# Minibinder mutations against a bacterial O-methyltransferase

A phenylalanine on a strand lay at the heart of this site on demethylrebeccamycin-D-glucose O-methyltransferase, the target of a 77-residue minibinder. All structures were computer models, and the effects on binding were predicted from them, not measured.

Target sequence: MTMDTPFTDKYDKAFLLDAMMGPNAMRIMEEMAHDLPLSPGMRVLDLGCGMGISSILLAEKFDVTVFAADLWIAPAENAKRFASLGLGSQIFPFLVDATQEIPFAQDSFDMILSVDAYQYFGANETMLPKLLPLVKPGGHVAVAVPGFNQDFPEGGLPPEIRPYWTPEWYFYSPGWWRALWAKEPGLEITVLREMDSCQQAWDEWLKSPNPYAQGDRAMMDAGAGKYFNIIQLVGRKV

Starting binder: MTSEELASRIGQFALLRNLKAYQAGELDGEEADRYIEPILRELARGIKTNGDRDRLEEIYAALTDEQKARLRELLAE

Folding the sequences together gives this model.
């Protein structure tokens, strides 16, 4: 079997760098989606899509219809980006604050996906009960969130992280996320793992001209990255 | 009003907020129509699924005549 070139490697590097809002979400989505039951024509929600590079991957590689939801990037801005790639009839951007109203009917989606966004609105016991009604019977919720590769003891974070960290990162361990998702009876956890793409997605992000990437570079130079992971969780609606 | 009817109404207003965000983005007419159609389809899907038809006048007030006609078609599907 010949090795397949990752879809993400085919995209213009400058395009991806300009559209990254953190570790390369196209790379992360490509890994997460590889083993998901995605089929052409499925309706998927990309929740917290940012500038939409995860949505582009879903549409182009898996031929799904993408509802690209974000709080921060205006839907018309994303619409122009998707149209420039010929994807304007396949990716539909929406303005969504997931902590407020989510503007879709029950059973709307075969799958809800979220890359480097879910931690901001889902690190609680209320988000899964809110999302699950939007998922068709037998569908899935799949998230990839940045976090820590271990629990830290009382007394705080390592010195490599502490000067840069705030509570608003919502970085937790895989065990922390497992304990949270296990509380939801409507969901069966089918995947919990640290993602292999973590290092590459970070390396690609740190090349971005985005000012936040410049700040993250100082942190990574200090050695904080040895404590970081990207955690994949997948659950099936029961 | 039941809890399901209230939730449906809140979702409908969130979809209308999306319509306004597209209008504010200054898309040309053909581009705007492409992205307005999915909003109309999600409005119709929500109305059909939750059965909440009582406030259609408020929804229609946010739509052009062409959009109203399209929504009526979608509701009849």
């Amino acid at each position: 079997m010949t090795m397949d070139t990752p879809f993400t490697d085919k995209y213009d590097k400058a395009f991806l760098l300009d559209a990254m809002m953190g570790p390369n979400a196209m790379r992360i989505m490509e890994e997460m989606a590889h083993d998901l039951p995605l089929s052409p024509g499925m309706r998927v929600l990309d929740l917290g899509c940012g500038m939409g590079i995860s949505s582009i991957l879903l549409a182009e590689k898996f031929d799904v219809t993408v509802f690209a939801a974000d709080l921060w990037i205006a839907p018309a801005e994303n619409a122009k980006r998707f149209a420039s790639l010929g994807l304007g009839s396949q990716i539909f951007p929406f303005l969504v604050d997931a902590t407020q109203e989510i503007p879709f009917a029950q059973d709307s989606f075969d799958m809800i996906l979220s890359v480097d966004a879910y931690q901001y609105f889902g690190a609680n016991e209320t988000m899964l009960p809110k999302l699950l009604p939007l998922v068709k019977p037998g569908g899935h919720v799949a998230v990839a969130v940045p976090g820590f590769n271990q629990d830290f003891p009382e007394g705080g974070l390592p010195p490599e992280i502490r000067p840069y960290w705030t509570p608003e990162w919502y970085f937790y361990s895989p065990g922390w996320w497992r304990a949270l998702w296990a509380k939801e009876p409507g969901l069966e956890i089918t995947v919990l793992r640290e993602m292999d793409s973590c290092q590459q997605a970070w390396d690609e992000w740190l090349k971005s001209p985005n000012p936040y990437a410049q700040g993250d570079r100082a942190m990574m130079d200090a050695g904080a990255g040895k404590y970081f992971n990207i955690i994949q969780l997948v659950g099936r609606k029961v | 009003m039941t809890s399901e009817e209230l939730a449906s109404r809140i979702g409908q207003f969130a979809l209308l907020r999306n319509l306004k965000a597209y209008q504010a983005g200054e898309l040309d007419g053909e581009e705007a129509d492409r992205y307005i159609e999915p909003i109309l389809r999600e409005l119709a899907r929500g109305i059909k699924t939750n059965g909440d038809r009582d406030r259609l006048e408020e929804i229609y007030a946010a739509l052009t005549d062409e959009q109203k006609a399209r929504l009526r078609e979608l509701l009849a599907e």

The binder's first helix crossed that residue, target Phe94, and reached target Glu101 and Pro103. Its loop met the target helix carrying Ala76 and Lys80, and its second helix ran past target Phe92, Arg43 and Phe104. This design was the first lead.

## Leu27 to Met, Arg34 to Gln

Binder Leu27 rested against target Ala76 and Lys80, while binder Arg34 grazed target Ala83 and Gly88. The pair of mutations was predicted to leave binding about the same and was not kept. Neither new residue held a steady contact, suggesting that the old contacts contributed little.

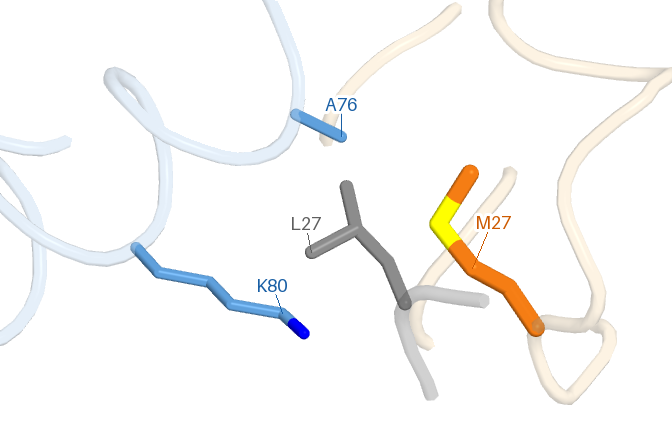
Leu27 to Met beside target Ala76 and Lys80, with the old side chain gray, the new orange and target residues blue. The close-ups each come from a single predicted structure, whose polar contacts are dashed; the discussion ignores those that don't recur across predictions.

## Ala7 to Ser, Ala14 to Met, Pro38 to Ala

In the first helix, Ala7 had no stable partner and Ala14 touched target Pro103; in the second, Pro38 touched target Phe92. Adding these mutations was expected to tighten binding, and the variant became the current lead. Ser7 hydrogen-bonded to target Glu101, Met14 spanned target Glu101 and Pro103, and Ala38 retained the proline's contact. The added hydroxyl and longer side chain may both have helped.

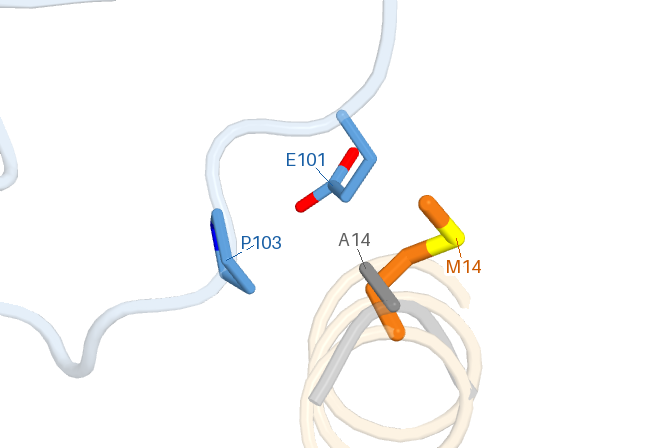
Ala14 to Met beside target Glu101 and Pro103.

## Tyr22 to His, Glu42 to Leu

Binder Tyr22 touched target Pro75 and hydrogen-bonded to the target's Pro93 backbone. Binder Glu42 formed a salt bridge with target Arg43, beside target Phe67 and Phe104. The predicted interface was far worse than the current lead's. No reliable pose emerged, perhaps because both polar anchors were disturbed.

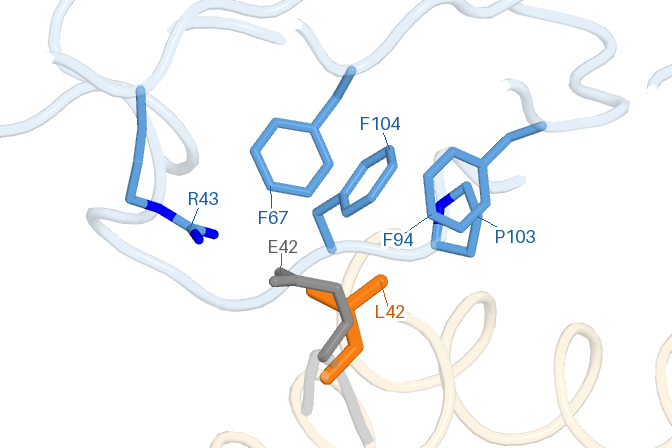
Glu42 to Leu, overlaid on the earlier pose, near target Arg43, Phe67 and Phe104.

## Ile10 to Leu, Arg34 to Tyr, Ile39 to Phe

On the binder, Ile10 touched target Glu101, Arg34 met target Gly88 and Ser89, and Ile39 brushed target Phe94. These mutations were predicted to weaken binding greatly. The binder could not be placed confidently, leaving no contacts to explain why.

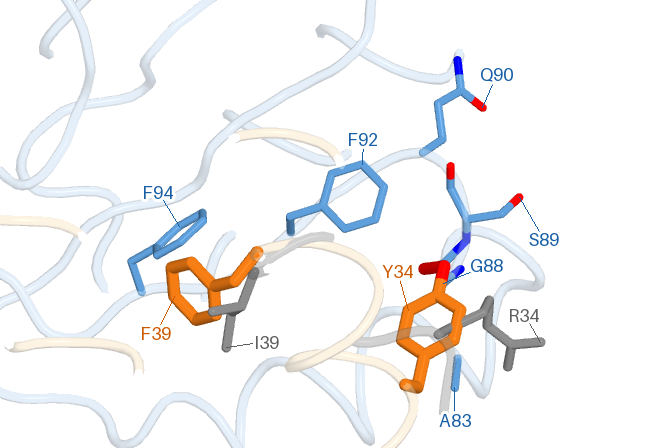
Arg34 to Tyr and Ile39 to Phe near target Gly88, Ser89 and Phe94.

## Gly11 to Lys, Glu42 to Leu

Gly11, in the first helix, skimmed target Glu101 and Pro103, while Glu42 paired with target Arg43. Replacing both was expected to make binding much weaker. Lys11 lay against both of glycine's neighbors, and Leu42 touched target Phe67, Phe94 and Phe104. Hydrophobic contact apparently could not replace the salt bridge, though the bulky lysine may also have hurt.

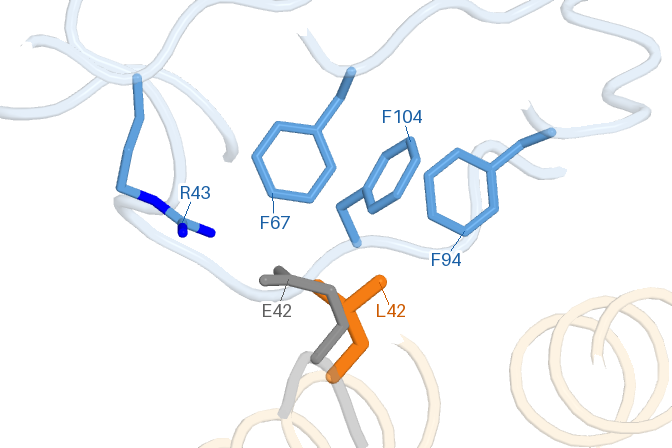
Glu42 to Leu among target Arg43, Phe67, Phe94 and Phe104.

## Ser7 to Asn, Tyr22 to Ile, Glu26 to Met

Ser7 and Tyr22 hydrogen-bonded to target Glu101 and Pro93, respectively, and the binder loop's Glu26 grazed target Ala76 and Lys80. The modelled interface fell far below the current lead's. Met26 reached target Ala76, but Asn7 scarcely touched its partner and Ile22 lost steady contact. Losing the hydrogen bonds and aromatic ring probably outweighed the gain.

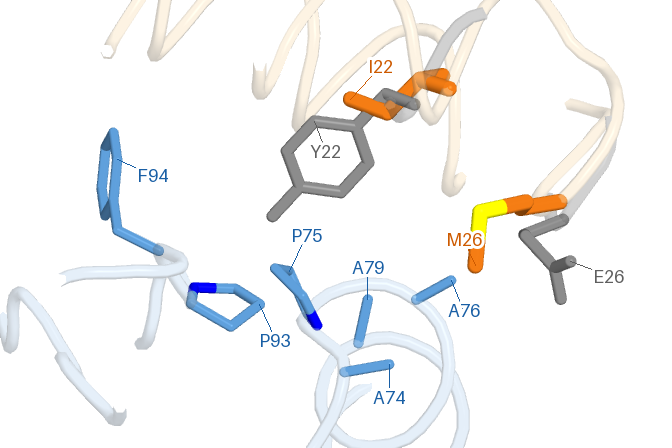
Tyr22 to Ile and Glu26 to Met near target Pro75, Ala76 and Pro93.

## Ile10 to Arg, Glu31 to Leu

Ile10 lay against target Glu101, and Glu31, in the second helix, against target Ala83. Binding was predicted to be essentially unchanged, so the current lead stayed. Arg10 added a salt bridge to target Glu101 and Leu31 also reached target Ala79. The contacts did not explain the lack of improvement.

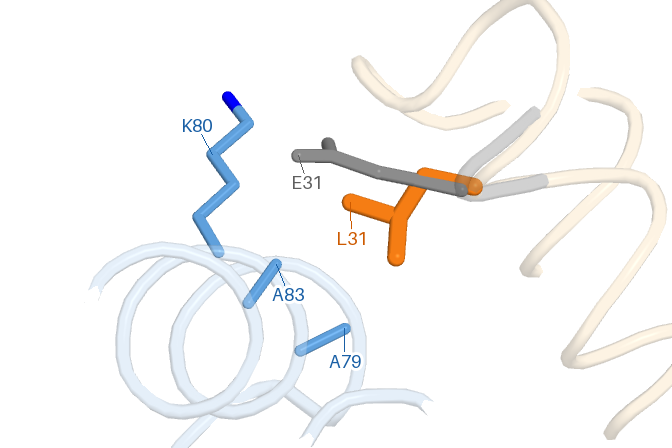
Glu31 to Leu beside target Ala79, Lys80 and Ala83.

## Glu26 to Tyr, Ala38 to Trp, Glu42 to Phe

Glu26 lightly touched the target helix, Ala38 sat against target Phe92, and Glu42 bridged to target Arg43. Adding these aromatics was expected to weaken binding severely. There was no dependable pose; excess bulk and the missing salt bridge were both plausible causes.

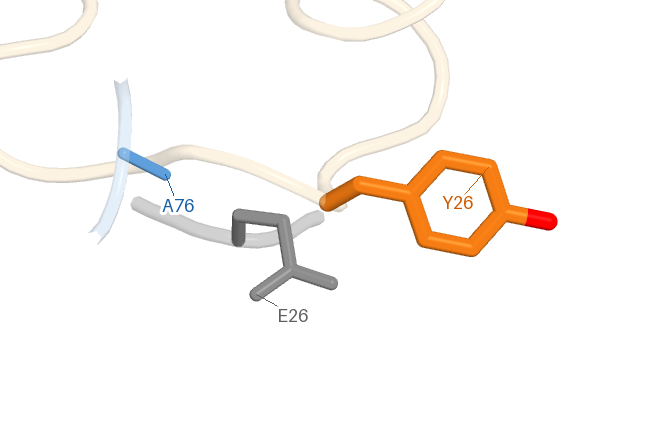
Glu26 to Tyr, overlaid on the earlier pose, near target Ala76.

## Glu31 to Leu, Ile39 to Ser, Glu42 to Leu

Along the second helix, Glu31 met target Ala83, Ile39 brushed target Phe94, and Glu42 held target Arg43. The computed interface was much poorer than the current lead's, and its placement was uncertain. Since Leu31 had been tolerated earlier, suspicion fell on the other two mutations.

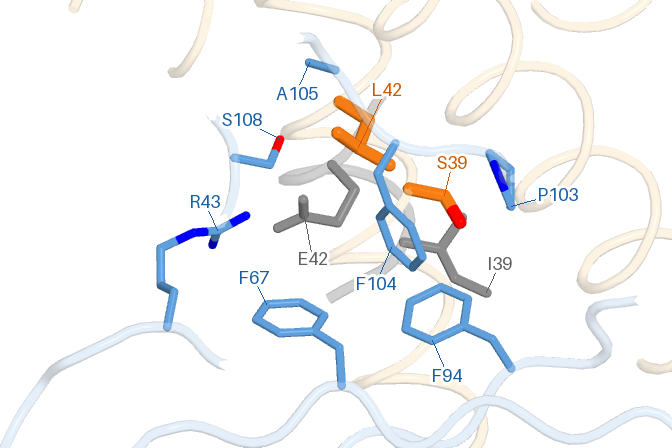
Glu42 to Leu and Ile39 to Ser, overlaid on the earlier pose, near target Arg43 and Phe94.

## Ala38 to Gly, Ile39 to Met, Glu42 to Met

The original residues faced target Phe92, Phe94 and Arg43, respectively. Their replacement was predicted to weaken binding sharply. No trustworthy pose resulted. Glycine may have loosened the helix, and methionine offered the target's arginine no opposite charge.

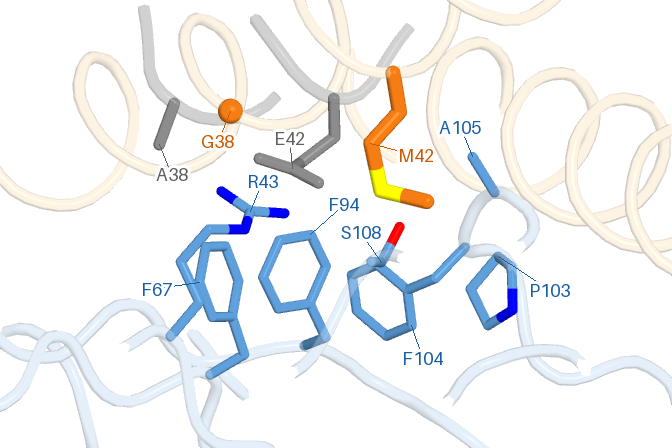
Glu42 to Met and Ala38 to Gly, overlaid on the earlier pose, near target Arg43 and Phe104.

## Gly46 to Phe, Thr49 to Ser

Late in the second helix, Gly46 barely reached target Ala105 and Thr49 rested on it. These mutations were expected to make binding much tighter and were carried forward. Phe46 covered target Pro103 and Phe104, while Ser49 kept the alanine contact and hydrogen-bonded to the target's Gln106 backbone. The ring probably buried nonpolar surface that glycine had left open, although the hydrogen bond could share the credit.

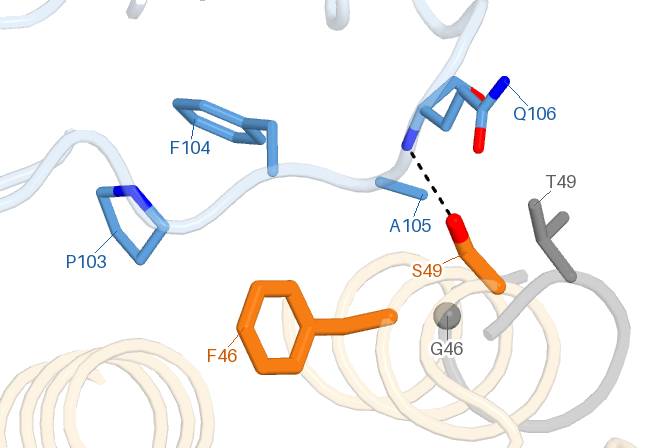
Gly46 to Phe and Thr49 to Ser along target Pro103, Phe104, Ala105 and Gln106.

## Leu15 to Ile, Asn18 to His, Ile39 to Val

All three original residues touched target Phe94. Leu15 also met target Pro103, and Asn18 hydrogen-bonded to the target's Leu95 backbone. The predicted interface was far worse than the current lead's. His18 preserved the hydrogen bond, but Ile15 lost target Phe94 and Val39 only grazed it, suggesting that looser packing around this ring was costly.

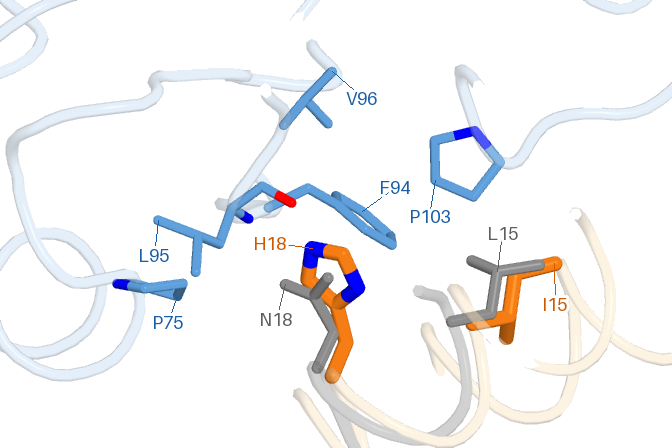
Asn18 to His and Leu15 to Ile near target Phe94, Leu95 and Pro103.

## Met14 to Tyr, Asn18 to Phe, Glu42 to Gln

Met14 contacted target Val96, Glu101 and Pro103, Asn18 bonded to target Leu95, and Glu42 paired with target Arg43. The variant was predicted to bind far more weakly. Its pose was unresolved; the rings may have crowded the first helix's contact face, and glutamine kept glutamate's shape without its charge.

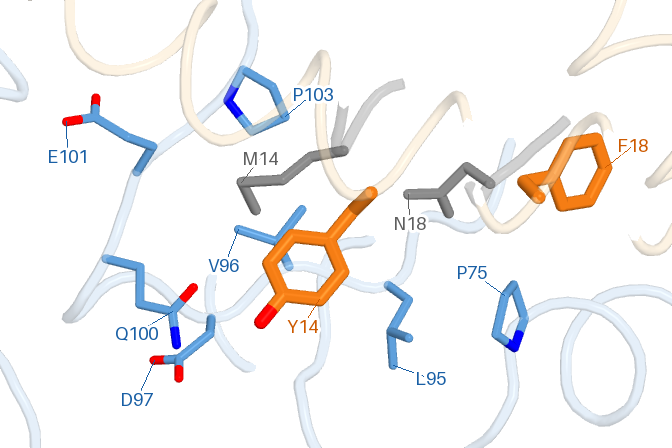
Met14 to Tyr and Asn18 to Phe, overlaid on the earlier pose, near target Leu95, Val96 and Glu101.

## Ile10 to Arg, Ile39 to Val

Ile10 leaned on target Glu101 and Ile39 on target Phe94. Adding this pair was expected to tighten binding, and both joined the current lead. Arg10 formed a salt bridge with target Glu101, and Val39 kept the ring contact. Charge pairing may have helped, but Arg10 had brought no net gain alongside Leu31, so any benefit seemed to depend on context.

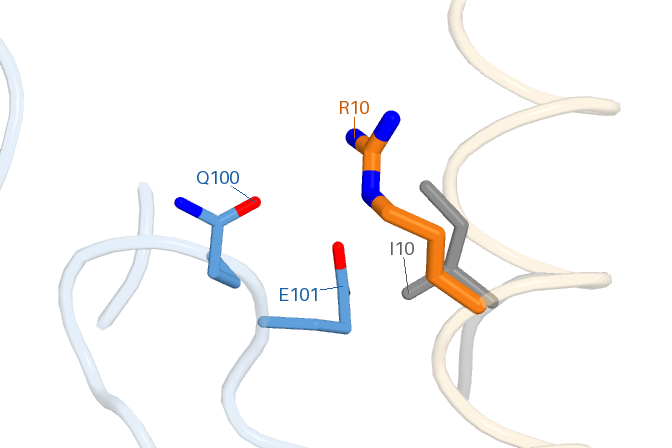
Ile10 to Arg beside target Gln100 and Glu101.

## Glu26 to Asp, Ala32 to Lys, Arg53 to Tyr

Neither the binder's loop residues Glu26 and Arg53 nor its second-helix Ala32 had a steady target contact. The modelled interface was better than the current lead's, and all three mutations were kept. Only Asp26 engaged the target, through a salt bridge to its Lys80, while binder Tyr22 and Leu27 gained packing nearby. The shorter acid may have seated the loop better, though indirect effects of the other mutations remained possible.

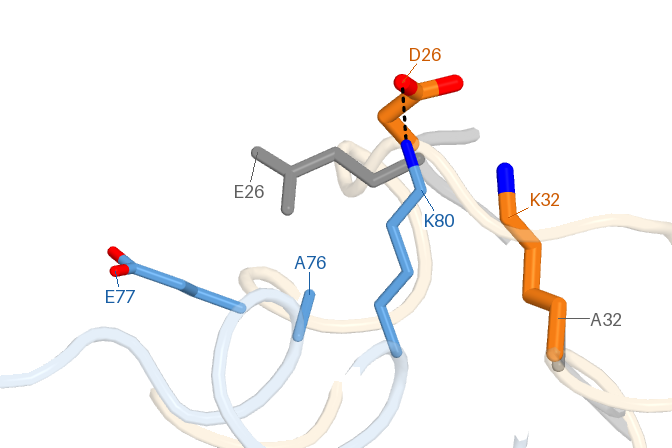
Glu26 to Asp and Ala32 to Lys with target Ala76, Glu77 and Lys80.

## Gly11 to Ala, Val39 to Ile, Phe46 to Gly

Gly11 skimmed target Glu101 and Pro103, Val39 touched target Phe94, and Phe46 covered target Pro103 and Phe104. The mutations were predicted to weaken binding greatly and were dropped. Ala11 met target Pro103 and Ile39 kept valine's contact, but Gly46 only grazed target Ala105. With binder Ser49 still present, the result pointed to the lost ring without isolating it.

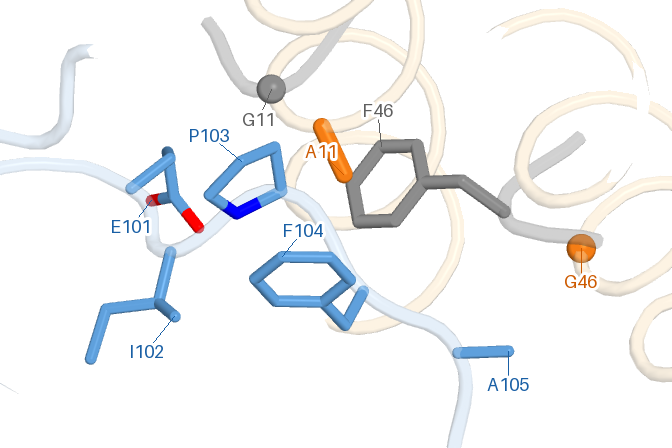
Gly11 to Ala and Phe46 to Gly near target Pro103, Phe104 and Ala105.

## The resulting design

The best design was the variant that added Asp26, Lys32 and Tyr53. It also carried Ser7, Arg10, Met14, Ala38, Val39, Phe46 and Ser49, and was predicted to bind far better than the start, with a confidently modelled interface.

Final binder: MTSEELSSRRGQFMLLRNLKAYQAGDLDGEEKDRYIEAVLRELARFIKSNGDYDRLEEIYAALTDEQKARLRELLAE

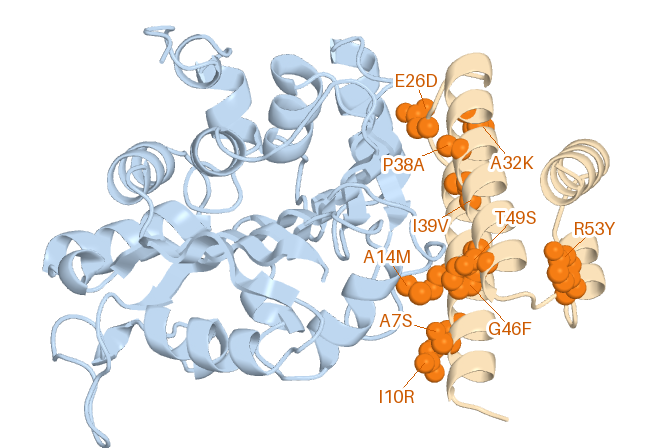
The final complex, with the target pale blue, the binder pale orange and side chains that differ from the start as orange spheres.

## What this target wanted

The predictions favored nonpolar cover over target Phe94, Pro103 and Phe104, supplied by binder Met14, Leu15, Val39 and an aromatic ring at position 46. Around that patch they favored complementary charges: binder Glu42 against target Arg43 and, less certainly, binder Asp26 against target Lys80 and binder Arg10 against target Glu101. Binder Asn18 and Tyr22 provided hydrogen bonds to the target backbone, and a small alanine sufficed at position 38.

The predictions argued against uncovering target Phe94, removing the rings of binder Tyr22 or Phe46, or adding several aromatics at once. Every variant that replaced binder Glu42 was predicted to be far worse, always alongside other mutations, so an acid remained the favored choice there despite its hydrophobic surroundings.